Variants of a minibinder against the DH domain of mouse Ras-specific guanine nucleotide-releasing factor 1

Target sequence: KRNQVVFSMLEAEAEYVQQLHILVNNFLRPLRMAASSKKPPITHDDVSSIFLNSETIMFLHQIFYQGLKARISSWPTLVLADLFDILLPMLNIYQEFVRNHQYSLQILAHCKQNRDFDKLLKQYEAKPDCEERTLETFLTYPMFQIPRYILTLHELLAHTPHEHVERNSLDYAKSKLEELSRIMHDE

Starting binder, 79 residues: YRHQRLQMLLILYRALVYLRRLRNETGEGGEEFKRKTREIIIEVGDILGIDPAAIEKLIEMANNGAPPEEIRETLERAF

Predicted starting complex, target first:
């Protein structure tokens, strides 16, 4: 049962990394290039306001995923707690993203009033890997991910003996994510 | 901008420490981890404008198990 939770966590992380990859490579990077064009449909300031630190979040999770994947592949010498060392110190970048998320959506809505921008955005959203999802949907995924980690850690702890070497470290990780979730809720 | 660059620098440091920590993971998963993490480190280093030679030295240090403090100091001098 513990192993099923761990595998489920790997699958969820792969999915999240894919979502972040699409956000950055199908939207952020092409729009950043468009903002530098001769007749830009969007300013660099608006690109920054819409996407915030999402590229940093993508790299964070790419690294976390690769470590998680490698450690799970090396079963049964499974020690997971030290992999969270990359996430926990970086939780403040999620606070920044969460704090500004509603404003980012407002800026995006304003930018869509420009017909050149709206046409370009619809072209990007039409790519097959977007699977009929909008930019707004991709910008919102990080908001869902913190609650998902809390639920996953809760389930993992339910199947981790109190004497397990990782018990305290997993409890710490869960408590830090719960603290972040509380900050997000107060907003 | 400037605080985003500092956040990205922190990601780079954590990636190097991660590479160091998992340097001895065995099998195809361990080799894939090292290859993919190296690619990420190089990409982030390029975004930050860090000399590619300094990035290669940092990767070598991580793969050889250099203390995290030495990795941090070397990265700070290169940035």
């Amino acid at each position: 049962k513990r192993n099923q939770v761990v595998f489920s966590m790997l699958e969820a992380e792969a999915e999240y990394v894919q979502q972040l990859h699409i956000l950055v490579n199908n939207f952020l990077r092409p729009l950043r290039m468009a903002a530098s064009s001769k007749k830009p449909p969007i300013t660099h300031d608006d690109v920054s306001s819409i996407f915030l630190n999402s590229e940093t979040i993508m790299f964070l999770h790419q690294i976390f995923y690769q470590g998680l994947k490698a450690r799970i592949s090396s079963w049964p010498t499974l020690v997971l707690a030290d992999l969270f060392d990359i996430l926990l110190p970086m939780l403040n970048i999620y606070q920044e993203f969460v704090r500004n998320h509603q404003y980012s959506l407002q800026i995006l809505a304003h930018c869509k009033q420009n017909r050149d921008f709206d046409k370009l955005l619809k072209q990007y959203e039409a790519k097959p890997d977007c699977e009929e999802r909008t930019l707004e949907t991709f910008l919102t995924y990080p908001m869902f991910q913190i609650p998902r980690y809390i639920l996953t850690l809760h389930e993992l702890l339910a199947h981790t003996p109190h004497e397990h070497v990782e018990r305290n470290s997993l409890d710490y990780a869960k408590s830090k994510l719960e603290e972040l979730s509380r900050i997000m809720h107060d907003e | 901008y400037r605080h985003q660059r500092l956040q990205m620098l922190l990601i780079l440091y954590r990636a190097l420490v991660y590479l160091r920590r998992l340097r001895n993971e065995t099998g195809e998963g361990g080799e894939e981890f090292k290859r993919k993490t190296r690619e990420i480190i190089i990409e982030v280093g390029d975004i930050l404008g860090i000399d590619p030679a300094a990035i290669e030295k940092l990767i070598e240090m991580a793969n050889n198990g250099a203390p995290p403090e030495e990795i941090r100091e070397t990265l700070e001098r290169a940035f």

The site on this DH domain is mostly helical. Target residues F59, L60, I63, I86 and M90 form a nonpolar patch, bordered by polar and charged residues including R29, N53, R71, D82 and E96. The binder meets it with its first two helices. All structures and binding outcomes here are computed, and none has been measured.

The first trial is Y1S/L10E/F33E, which calculations indicate slightly favors complex formation. In binder helix 2, E33 retains the phenylalanine's contacts with target Q66, G67 and A70 and adds a salt bridge to R71. L10E, in helix 1, gives up steady contact with target M90, while loop position 1 has no steady partner before or after. No single mutation can take the credit, and all three are carried forward.

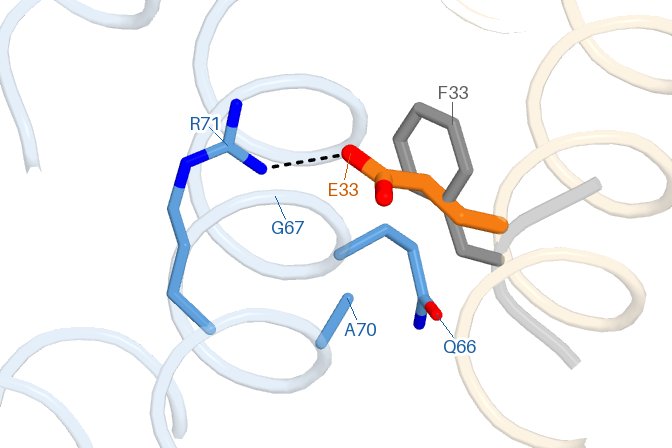
F33E beside target Q66, G67, A70 and R71, with the old side chain gray, the new one orange and target residues blue. The close-ups each come from a single predicted structure, whose polar contacts are dashed; a bond that most other predictions lack is treated as absent in the text.

If R21F were made in the best design so far, binding would be expected to suffer greatly. Binder R21, in helix 1, only grazes target D82, whereas the phenylalanine rests against it, and binder Y18 loses contact with target I63. A nonpolar ring may be a poor neighbor for a carboxylate, but the contacts hardly explain so large a loss. R21 stays.

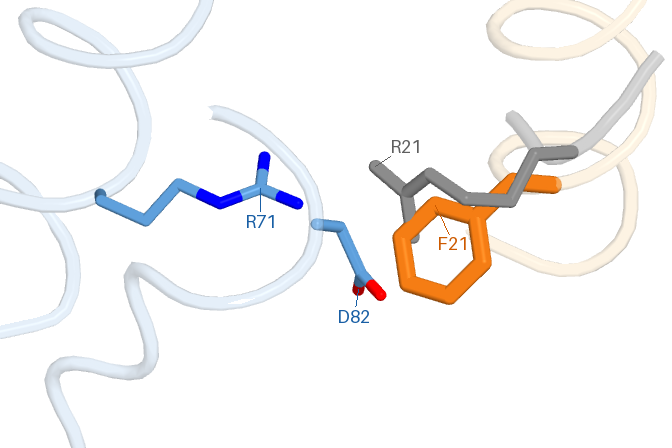
R21F with target R71 and D82.

The G30F variant is kept, with slightly better predicted binding. The glycine in binder helix 2 has no steady partner, but the new ring lies against target R71, and binder E33 gains a hydrogen bond to the backbone of target G67. Aromatic rings pair well with arginine, so the added surface may supply the small gain.

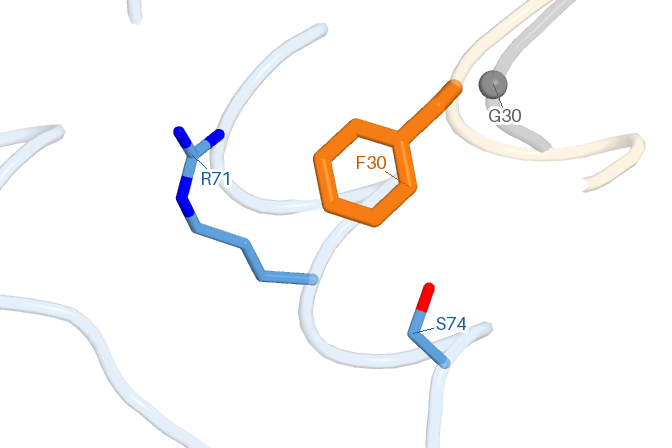
G30F with target R71 and S74.

Calculations indicate that G29N slightly favors complex formation, and it is carried forward. Where the helix 2 glycine merely brushes target A70, asparagine sits against both A70 and S73. Having a side chain here probably extends the edge of the interface.

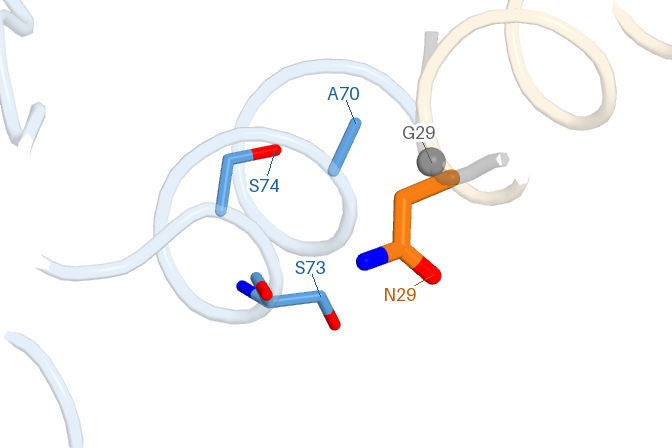
G29N with target A70, S73 and S74.

With I11F, binding is expected to improve. Binder I11, in helix 1, touches target T56, L60 and M90. Phenylalanine keeps these neighbors and also reaches F59 and I63, suggesting that the larger side chain fills the nonpolar patch more completely. Although binder E10 loses a contact with target M90 and binder E33 its hydrogen bond to target G67, this becomes the best design so far.

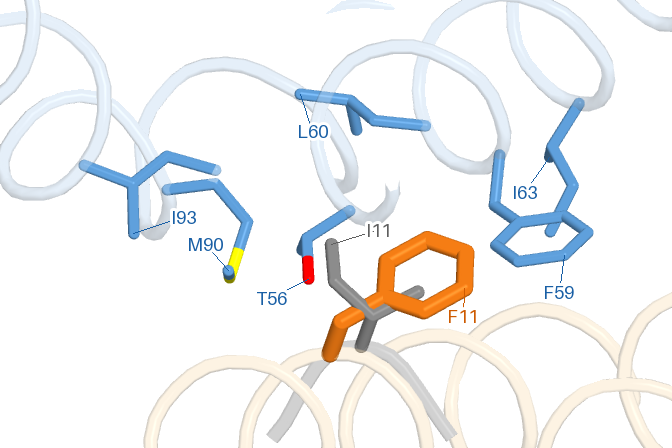
I11F among target T56, F59, L60, I63, M90 and I93.

The I47K variant is dropped, as its predicted binding is far worse. Binder I47, in helix 2, leans on target F59. With lysine there, the complex cannot be modelled reliably, so the new contacts are unknown. One possibility is that a positive charge is poorly tolerated beside target F59 and near target R29.

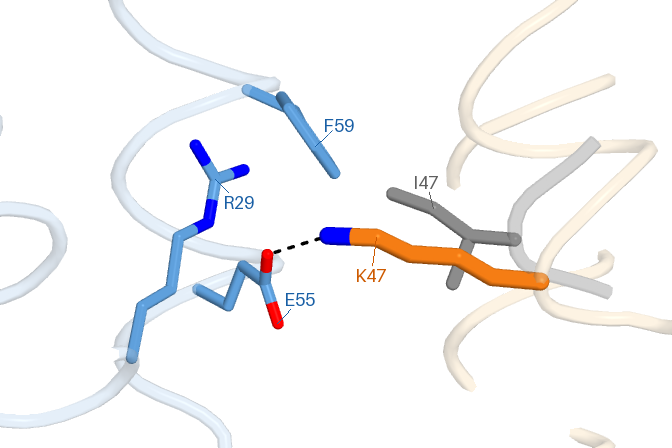
I47K with target R29, E55 and F59.

Calculations indicate that E33A is roughly neutral toward complex formation. Alanine still touches target Q66 but gives up G67, A70 and the salt bridge to R71, and binder F11 loses contact with target M90. The salt bridge therefore seems to add little, perhaps because pairing the charges barely repays the cost of removing their water. E33 is retained.

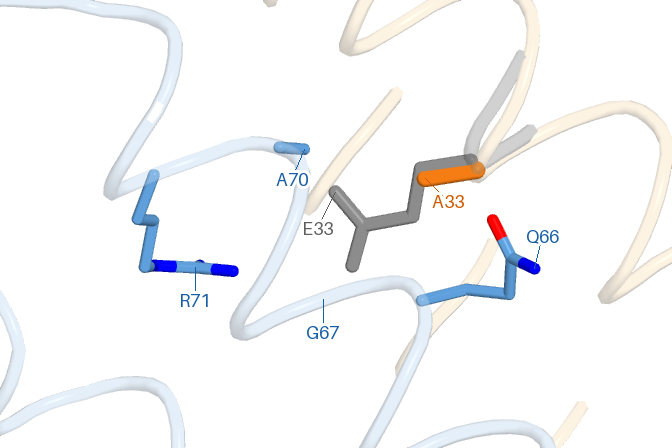
E33A with target Q66, G67, A70 and R71.

If K36V were made, predicted binding would be essentially unchanged. In binder helix 2, both lysine and valine lie against target Q66, which suggests that this contact needs neither a long side chain nor a charge. Elsewhere, binder M8 gains target T56 while binder F11 loses target M90, among other small shifts. The mutation is not adopted.

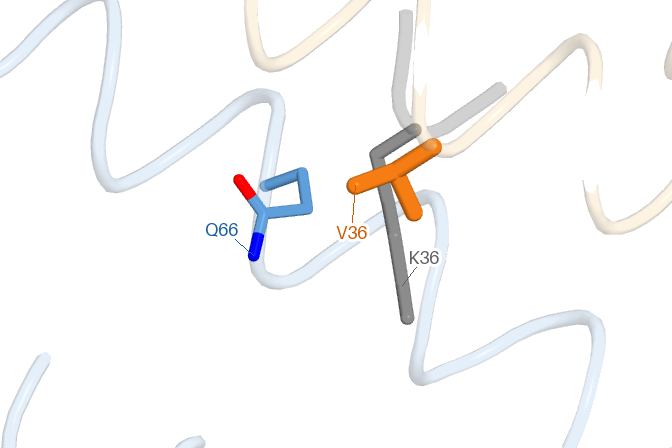
K36V with target Q66.

The F30V/K36Y/I47N variant shows no clear gain or loss in modelled binding and is set aside. Along binder helix 2, V30 gives up the ring's contacts with target A70 and R71 and only skims L78, while Y36 keeps the contact with target Q66. Binder N47 trades target F59 for a hydrogen bond to E55. Position 47 can thus accept a neutral polar residue in this combination, although gains and losses among the mutations may cancel.

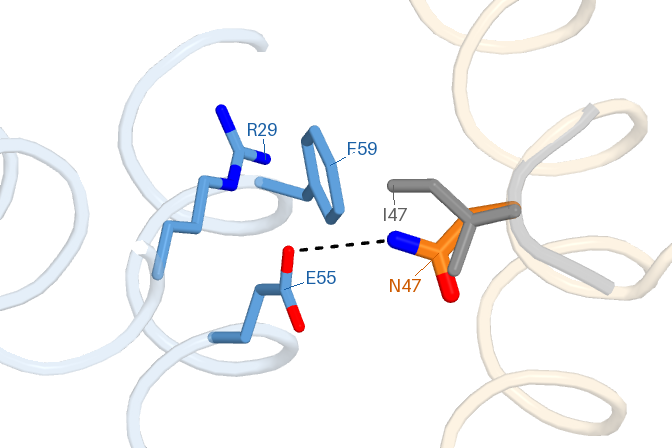
I47N with target R29, E55 and F59.

Calculations indicate that R21K strongly disfavors complex formation, so arginine stays. In the best design so far, binder R21 rests against target D82, whereas the lysine variant yields no trustworthy placement on the target. Since lysine and phenylalanine both fare badly, neither positive charge nor bulk alone appears sufficient. Arginine's reach or flat guanidinium group may matter, though its modest contact does not establish why.

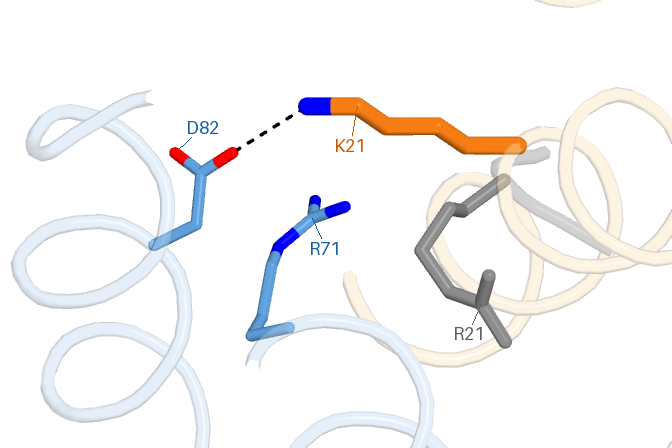
R21K with target R71 and D82, the old binder laid onto the new pose.

If N29S were made, binding would be expected to stay about the same. Serine loses the asparagine's contact with target S73 but remains against A70, forming hydrogen bonds to the A70 backbone and to S74. At this edge of the site, such bonds may simply replace bonds to water. The binder keeps N29.

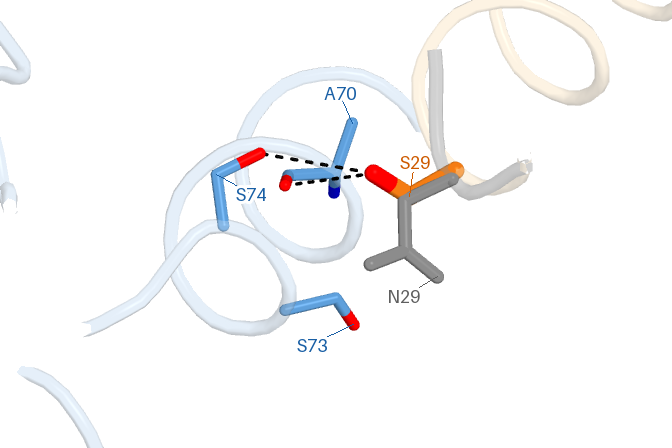
N29S with target A70, S73 and S74.

The Q7N/R14M/V44N variant is dropped, with worse predicted binding. In binder helix 1, the shorter N7 retains target I93 and the hydrogen bond to E96 but no longer reaches N53, while M14 touches target P89 and M90 as arginine does. In helix 2, N44 puts a polar amide in place of valine against target F59. Binder H3 also loses its hydrogen bond to target E96, and binder M8 its contact with target F59. Shorter reach at position 7 and polarity at 44 are plausible causes, but the trial isolates none of the mutations.

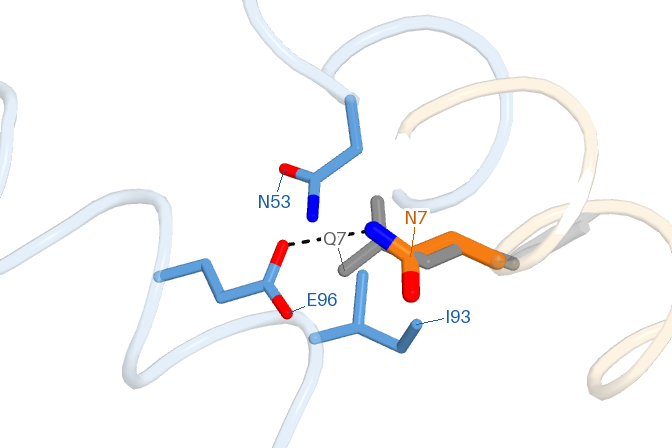
Q7N with target N53, I93 and E96.

Calculations indicate that N29I is about neutral toward complex formation, and it is not adopted. Isoleucine lies against target S73 and S74 instead of A70 and S73, and binder F30 loses contact with target R71. Asparagine, serine and isoleucine perform alike, so having a side chain at this position seems to matter more than its chemistry.

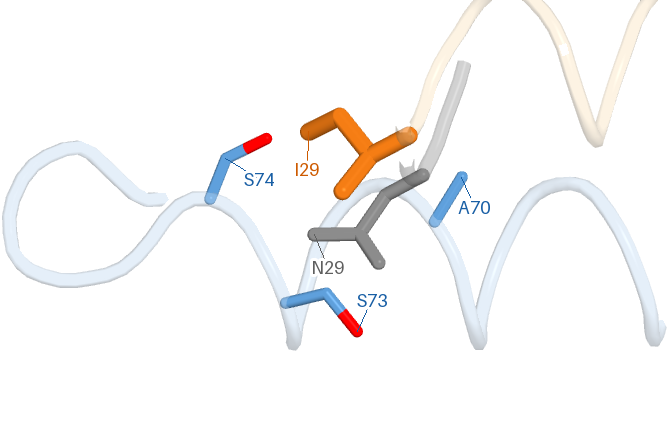
N29I with target A70, S73 and S74.

If Y18D were made, predicted binding would be severely compromised. Binder Y18, in helix 1, covers target I63 and I86 and hydrogen-bonds to R71. Aspartate keeps I86 and forms a salt bridge to R71, but loses I63 and brings its negative charge close to target D82. The binder shifts, and its H3 and Q4 lose hydrogen bonds to the target. Lost aromatic packing and charge repulsion probably outweigh the new salt bridge, and Y18 stays.

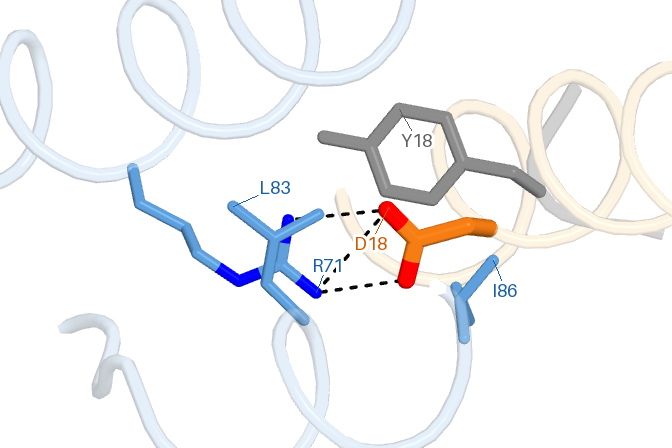
Y18D with target R71, L83 and I86, the old binder laid onto the new pose.

The best design overall carries Y1S/L10E/I11F/G29N/G30F/F33E. Its interface is modelled with confidence, and its predicted binding is far better than that of the starting binder.

Final sequence: SRHQRLQMLEFLYRALVYLRRLRNETGENFEEEKRKTREIIIEVGDILGIDPAAIEKLIEMANNGAPPEEIRETLERAF

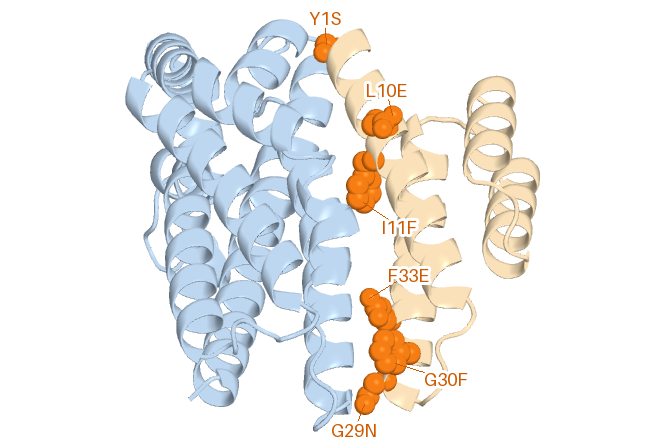
The final complex, with the target pale blue, the binder pale orange and the side chains that differ from the start as orange spheres.

For this target, the predictions favor a binder whose first helix presents aromatic residues to the nonpolar patch: F11 against target F59, L60, I63 and M90, and Y18 against target I63 and I86, with a hydrogen bond to R71. They also favor arginine at binder position 21, beside target D82. Less certainly, they support keeping binder Q7 for hydrogen bonds to target N53 and E96, along with binder R14 and a nonpolar V44. In the second helix, a side chain at 29 and phenylalanine at 30 offer small predicted gains, while positions 33 and 36 tolerate the replacements tried. The predictions argue against aspartate at binder position 18, lysine or phenylalanine at 21, and lysine at 47.